Recognition of a RelE/ParE family toxin by a nanobody

The target is a bacterial RelE/ParE family toxin from a type II toxin-antitoxin system. The site addressed here is mostly helical, with contributions from strands and loops.

Target sequence, possibly one domain of the protein: MRVFKTKWFVRYARRERIKDQSLCEAIERAERGMIDADLGGGVIKQRVGRAGRGRSAGYRVLAAYRCGDRAVFLYGFAKNERDNIEDDELATLSEIATGWLTANDQGLMRALDGGFLQEVGYDEEKQDS

Starting nanobody (VHH): EVQLVESGGGLVQPGRSLTLSCAASGFNSRFYEYGWYRQAPGKQRELVAAISSLGIEYADSVKGRFTISRDNAKNSIYLQMNSLRPEDTALYYCAREDLVVLPPDSIVWGQGTQVTVSS

This is the structural model for those sequences.
Amino acid sequence: MRVFKTKWFVRYARRERIKDQSLCEAIERAERGMIDADLGGGVIKQRVGRAGRGRSAGYRVLAAYRCGDRAVFLYGFAKNERDNIEDDELATLSEIATGWLTANDQGLMRALDGGFLQEVGYDEEKQDS
Amino acid sequence: EVQLVESGGGLVQPGRSLTLSCAASGFNSRFYEYGWYRQAPGKQRELVAAISSLGIEYADSVKGRFTISRDNAKNSIYLQMNSLRPEDTALYYCAREDLVVLPPDSIVWGQGTQVTVSS
């Protein structure tokens, strides 16, 4: 099971201070069949919180998900800023999700090398000095 | 199929202002980042300003003088350039990057518009 963030989600998670641990835990729950919402088209929605706050007061994150294979975080929003994702937005995310879920290992490697993907947990060990 | 068309370049005196426009055709998305880049002769292309749903960024050399903005209704991106200096002389490009799709390359470039700042 491999977990990734798109370039957009890397920036979003940094701005909102959503930790990689919370993302891993959301996917671990999905692997046990605990999916907060299955939106179809390979997209799931999971609740995550900020550090020191509960999941119900936090964020909704959307990932391209295939059980036992991979998860790619695509989008997120705070509960108090949006009520729902629109149908046309979901259709767009489902097309994007299909691309990530059907990518072969070479395609994922190119995306990692090019900075279009970041694997969860791999960047926290890098020093900024 | 997306196309980016820049306009508004020209010859101006130092200290004057210009507004660049970039008309984007095709589908728009919250996952797109639009940017203005510039390339002076013999130099590398550099980011000037970028705007996305996640915020705005500026190069240090233009901060306080240039302002990027977006008109969603017209699907257009603008660069207001104030207090122009001779070192701002360059070919200015509009670009769009898709921040969420699987590659191949997700960046689209315009043709560019020339800005010349000279006495």
């Amino acid at each position: 099971m491999r977990v990734f963030k798109t370039k957009w989600f890397v920036r979003y998670a940094r701005r909102e201070r959503i930790k990689d641990q919370s993302l891993c835990e959301a996917i671990e729950r999905a692997e046990r069949g605990m999916i907060d919402a299955d939106l179809g088209g390979g997209v799931i929605k999971q609740r995550v919180g900020r550090a020191g706050r509960g999941r119900s007061a936090g964020y909704r994150v959307l990932a391209a998900y295939r059980c036992g294979d991979r998860a790619v975080f695509l989008y997120g929003f705070a509960k108090n800023e949006r009520d729902n994702i629109e149908d046309d937005e979901l259709a767009t995310l489902s097309e994007i999700a299909t691309g990530w879920l059907t990518a072969n290992d070479q395609g994922l490697m190119r995306a990692l090398d090019g900075g279009f993907l970041q694997e969860v947990g791999y960047d926290e060990e890098k020093q900024d000095s | 199929e997306v196309q980016l068309v820049e306009s508004g370049g020209g010859l101006v005196q130092p200290g004057r202002s210009l507004t660049l426009s970039c008309a984007a055709s095709g589908f728009n998305s919250r996952f797109y980042e639009y940017g203005w880049y510039r390339q002076a002769p013999g130099k590398q292309r550099e980011l000037v300003a970028a705007i996305s749903s996640l915020g705005i960024e500026y190069a240090d050399s233009v901060k306080g003088r240039f302002t990027i903005s977006r008109d969603n209704a017209k699907n257009s991106i603008y660069l207001q350039m104030n207090s122009l200096r001779p070192e701002d002389t360059a070919l200015y490009y509009c670009a769009r990057e898709d921040l969420v799709v699987l590659p191949p390359d997700s960046i689209v470039w315009g043709q560019g518009t020339q800005v010349t700042v000279s006495s």

Numbering runs sequentially along each chain, without an antibody scheme. All structures and binding changes come from computation rather than measurement.

At the start, binder R30 and F31 in CDR1 lie against target Y75, while binder S53 and L54 in CDR2 meet target W8. CDR3 stretches from target K7 past I96 and W100 to F116. Binder E33 and E97 form salt bridges with target R11 and K7, respectively. Each candidate mutates the baseline, the best nanobody so far, and is compared with it.

1. The candidate carries E57->K and V101->A. Predicted outcome: a gain of affinity, making it the baseline. In CDR2, binder E57 has no steady contact, and lysine sits near the like-charged target R11. In CDR3, valine rests on target I96, whereas alanine only grazes I96 and W100. These contacts do not explain the gain.

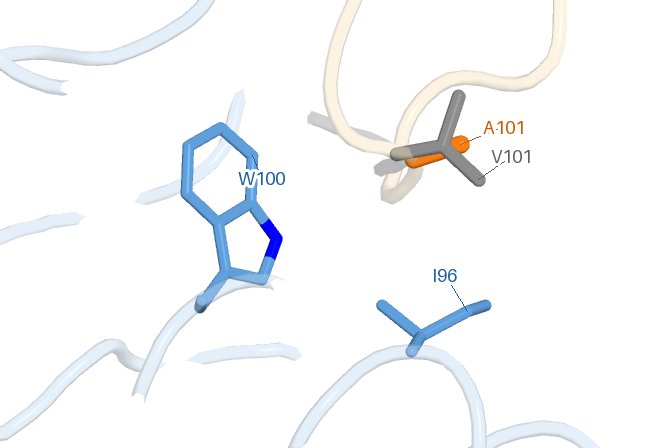
V101->A beside target I96 and W100, with the old side chain gray, the new one orange and target residues blue. Dashes in these pictures mark polar contacts in a single prediction; the text follows the consensus of the predictions, so the two can differ.

2. In the F31->Q, L54->E variant, modelled binding is far weaker than in the baseline, which stays. Binder F31 normally lies against target Y75, T92 and L93, and binder L54 against target W8, R11 and Y12. The variant cannot be placed reliably. Polar replacements plausibly suit these partly aromatic surfaces poorly.

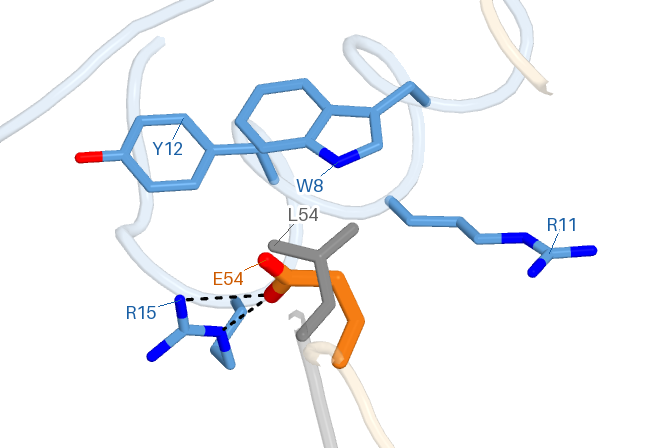
L54->E with target W8, R11, Y12 and R15.

3. Per the model, combining K57->E, V100->L and L102->P probably lowers affinity, so the baseline holds. Binder residue 57 no longer approaches target R11. Leucine at 100 trades target W8 for L74, while proline at 102 still touches target W100. Binder L99 loses its backbone hydrogen bond to target K7, suggesting that CDR3 sits less well.

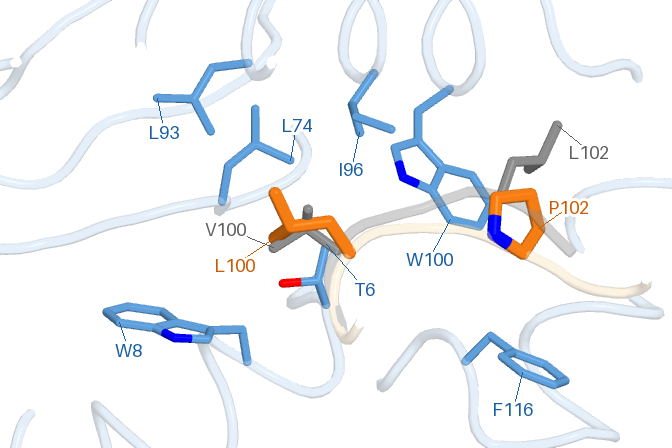
V100->L and L102->P with target T6, W8, L74, I96 and W100.

4. For F31->M with E97->I, predicted binding is much lower, and both are discarded. No dependable pose emerges. The mutations remove the ring that meets target Y75 and the CDR3 carboxylate that pairs with target K7; either loss could be responsible.

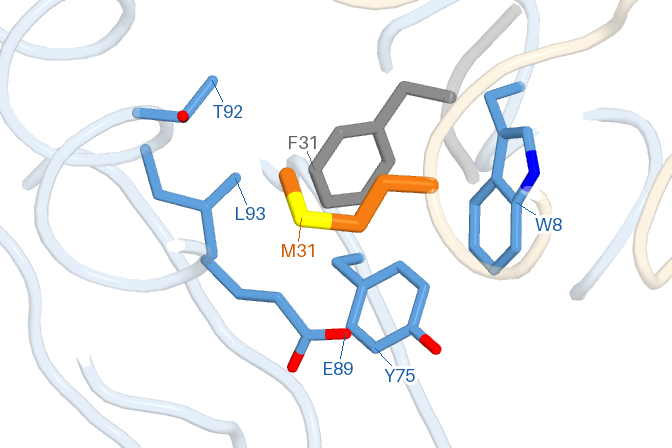
F31->M with target W8, Y75, E89, T92 and L93.

5. The candidate combines S53->E, V100->F and A101->I. The prediction is a loss of affinity, leaving the baseline in place. Binder residue 53 exchanges its hydrogen bond to target W8 for a backbone-mediated one with R15. Phenylalanine leaves target T6 and reaches L74 and L93, and isoleucine rests on target I96. Binder R30 and F31 gain contacts, but R30 releases target Y75 and binder P103 releases target A111. The added bulk may shift the whole interface.

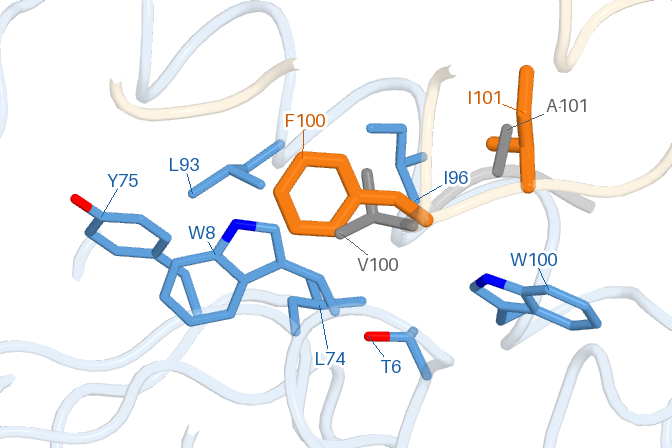
V100->F and A101->I with target T6, W8, L74, L93 and I96.

6. With L99->M and L102->M, computed binding is about as strong as in the baseline, which is retained. Binder M99 preserves leucine's backbone hydrogen bonds to target K7 and W8 and its packing against K7, W8 and R11. Binder M102 adds target G99 and A103 to the W100 contact. Flexible, nonpolar methionine appears to be an adequate substitute in this pair.

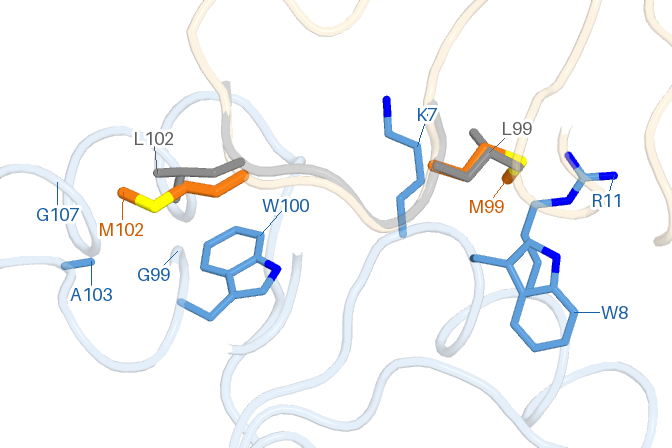
L99->M and L102->M with target K7, W8, R11, G99, W100 and A103.

7. The model suggests that L54->F with S106->F lowers affinity, and neither is kept. Binder F54 retains leucine's packing partners and leans on target R15, where there had been a backbone hydrogen bond. Binder F106, like serine, meets target F116, but binder P103 loses target A111. One or both rings may crowd their surroundings.

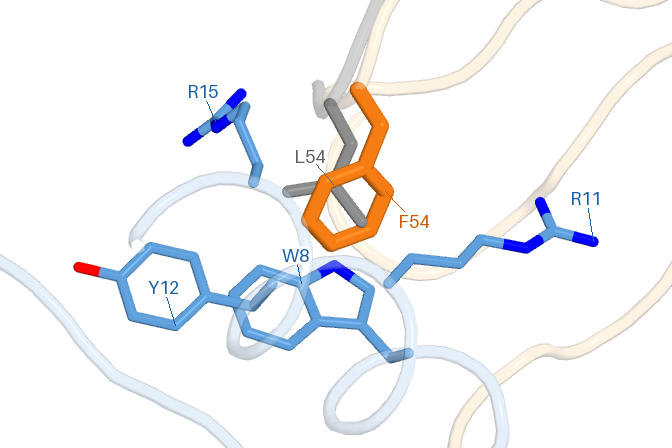
L54->F with target W8, R11, Y12 and R15.

8. For S53->I with V100->F, expected binding is far lower, so the baseline stands. Isoleucine lacks the hydroxyl with which serine can bond to target W8, and phenylalanine adds bulk where valine fits among target T6, W8 and I96. Without a trustworthy pose, both explanations remain inferences.

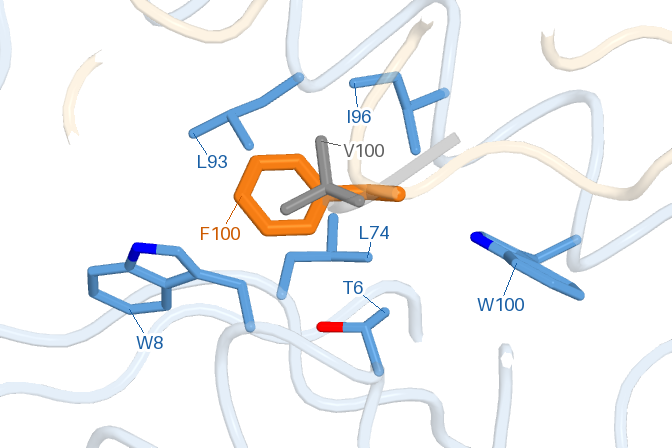
V100->F with target T6, W8, L74, L93, I96 and W100.

9. This candidate pairs R30->P with L54->E. Predicted outcome: a large loss of affinity, and the pair is dropped. Proline still touches target E89 but forfeits arginine's salt bridge to it, along with the hydrogen bond and packing to target Y75. Glutamate pairs with target R15 and keeps W8, yet leaves R11 and Y12. Binder S53 also loses its bond to target W8. The new salt bridge apparently cannot offset these losses.

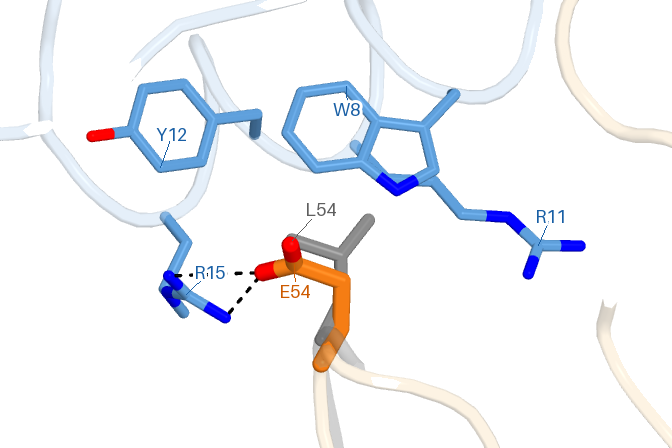
L54->E beside target W8, R11, Y12 and R15.

10. In the R30->V, S53->F variant, predicted binding is weaker, and the baseline continues. Valine touches target Y75 and makes a backbone hydrogen bond with W8, but lacks arginine's polar links to target Y75 and E89. Phenylalanine presses against target W8 in place of serine's hydrogen bond. Nonpolar contact seems a poor exchange for these directional interactions.

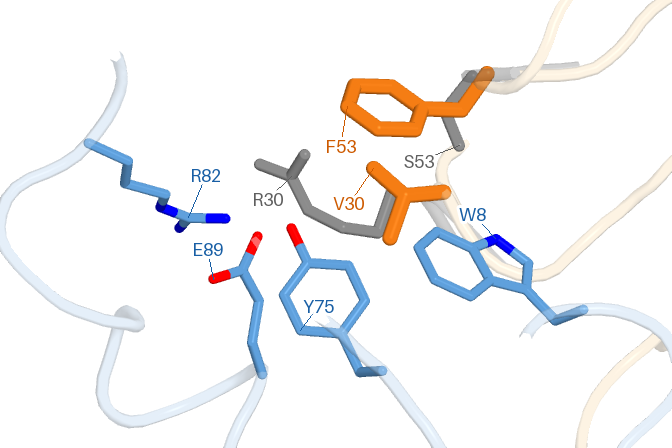
R30->V and S53->F with target W8, Y75, R82 and E89.

11. Per the model, D98->N with V100->I probably boosts affinity, and both enter the baseline. Binder residue 98 only brushes target I96, before and after. Isoleucine retains valine's contacts with target T6, W8 and I96 and the backbone hydrogen bond to target W100, while also reaching L74. Its extra carbon may fill the hollow better, since leucine gave up target W8 and phenylalanine T6 in reaching L74. Removing the charge at binder position 98 could also contribute.

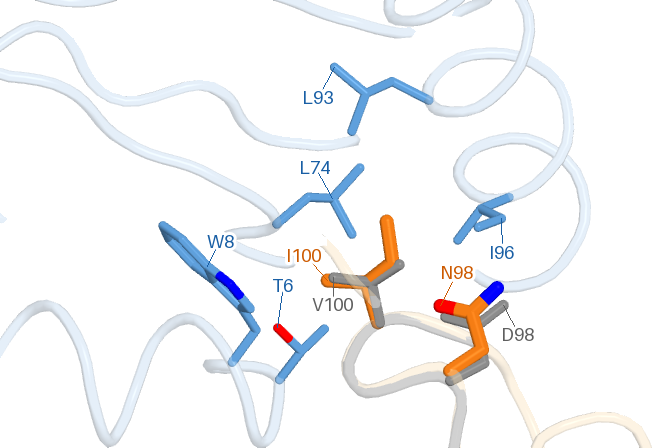
V100->I and D98->N with target T6, W8, L74, L93 and I96.

12. For S53->Y with L54->R, computed binding is much lower, and neither is adopted. The model finds no convincing arrangement. Tyrosine may be too large for serine's place beside target W8, and arginine would bring positive charge near target R11, where leucine offers a nonpolar surface.

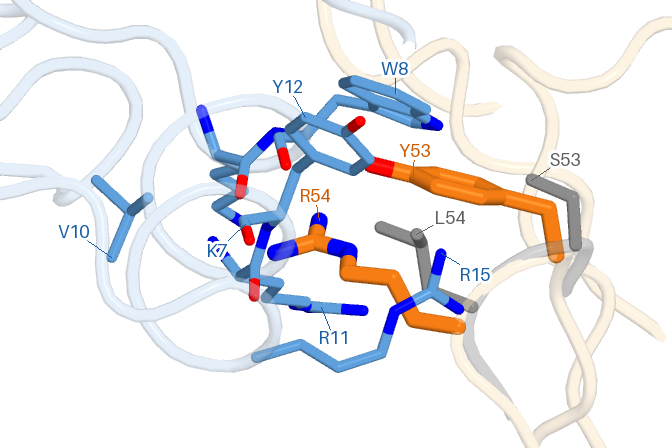
L54->R and S53->Y, laid onto the earlier design's pose, with target W8, R11, Y12 and R15.

13. The mutations are N28->T and S29->L, in CDR1. The prediction is essentially unchanged affinity, so the baseline remains. Neither original residue has a steady contact, nor does threonine. Leucine reaches target E89 and T92, but binder R30 loses its salt bridge to target E89. The two effects may cancel.

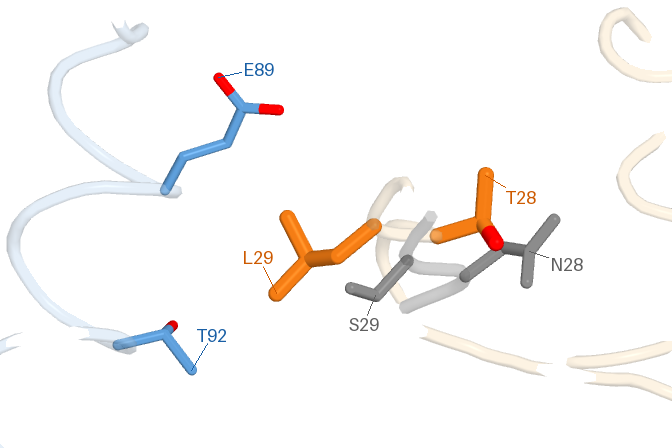
S29->L and N28->T with target E89 and T92.

14. With S29->L, P104->G and S106->A, modelled binding is stronger, and this candidate becomes the baseline. Leucine adds contact with target T92, this time with binder R30's salt bridge intact. Binder residue 104 still has no steady partner, and alanine takes serine's place against target F116. Binder R30 now also touches target R82, and binder P103 target W100. Glycine may let CDR3 settle, although no single mutation can be credited.

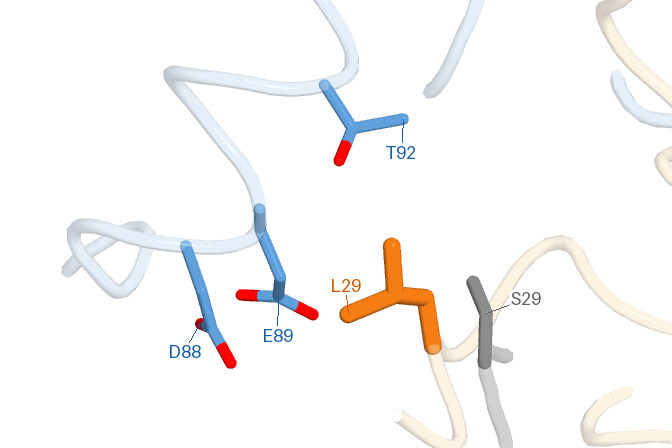
S29->L with target D88, E89 and T92.

15. According to the model, F31->R with L54->I probably lowers affinity sharply, and both are set aside. No reliable complex is obtained. Arginine would put a charge where the ring meets target W8, Y75, T92 and L93. Isoleucine branches differently from leucine and may fit less well against target W8, R11 and Y12.

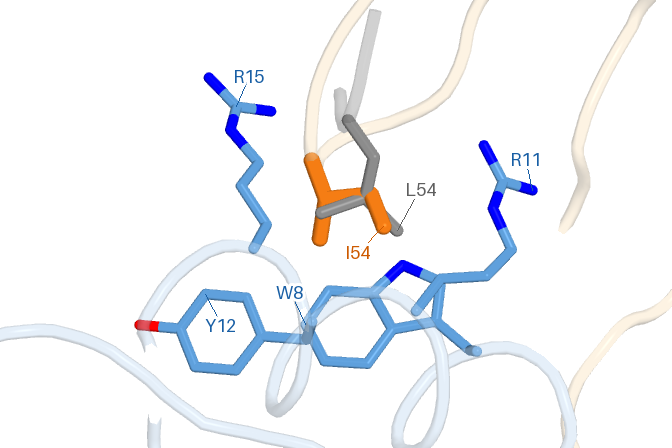
L54->I with target W8, R11, Y12 and R15.

16. For L54->F with L102->Y, predicted binding is lower, and the baseline is unchanged. Binder F54 adds target R15 to leucine's partners. Tyrosine keeps target W100 but trades G99 for G107, and binder R30 stops packing against target R82. The rings reach farther but perhaps fit less closely.

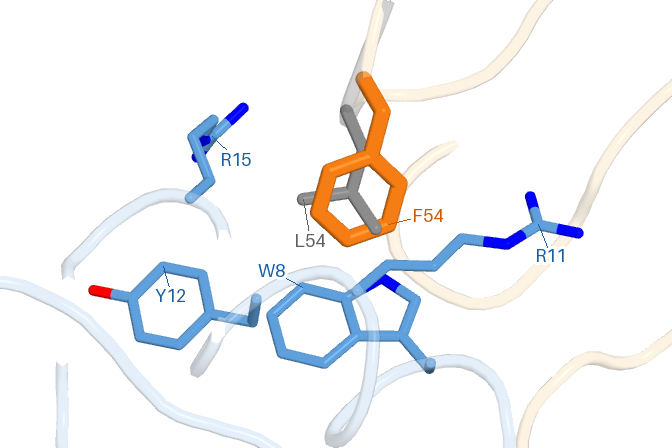
L54->F beside target W8, R11, Y12 and R15.

17. The candidate carries L29->S, I100->V and L102->F. Predicted outcome: a large loss of affinity, so none is kept. Serine gives up target T92, valine loses target T6, and phenylalanine moves from target G99 toward A103 and G107 while holding W100. Binder F31 gains target E89. Undoing parts of two earlier gains may account for the loss, but the new ring could share the blame.

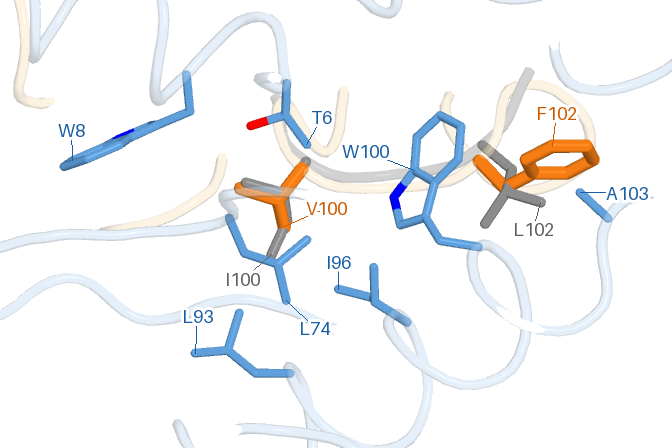
I100->V and L102->F with target T6, W8, L74, I96, W100 and A103.

The best design overall is candidate 14, which has a confidently modelled interface and is predicted to bind far better than the start. It carries S29->L, E57->K, D98->N, V100->I, V101->A, P104->G and S106->A.

Final nanobody: EVQLVESGGGLVQPGRSLTLSCAASGFNLRFYEYGWYRQAPGKQRELVAAISSLGIKYADSVKGRFTISRDNAKNSIYLQMNSLRPEDTALYYCARENLIALPGDAIVWGQGTQVTVSS

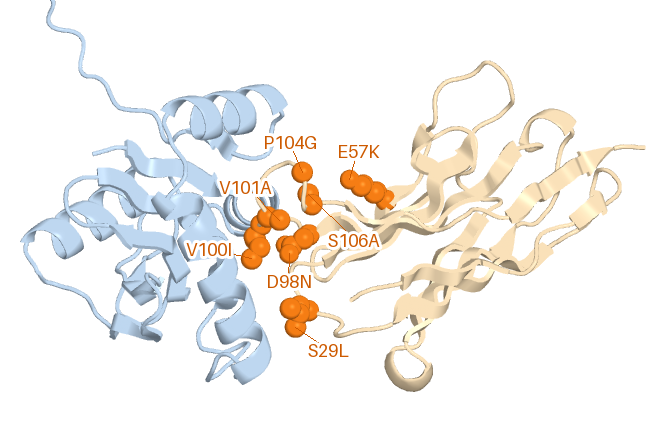
The whole final complex, with the target pale blue, the binder pale orange and side chains that differ from the start as orange spheres.

The predictions favor closely fitted nonpolar side chains around target W8 and along the helix bearing L93, I96 and W100. On the binder, that means phenylalanine at 31, leucine at 54, isoleucine at 100, leucine or methionine at 99 and 102, and proline retained at 103. Leucine at 29 and small residues at 101, 104 and 106 accompany predicted gains.

The favored designs also keep their polar anchors: binder R30, E33 and E97 pair with target E89, R11 and K7, respectively, binder S53 bonds to target W8, and the backbone of binder L99 bonds to target K7 and W8. The predictions discourage replacing binder R30 or F31, enlarging S53, charging position 54, or putting aromatic rings at 54, 100 or 102. Because every candidate combines mutations, these preferences are inferred from recurring patterns rather than isolated effects.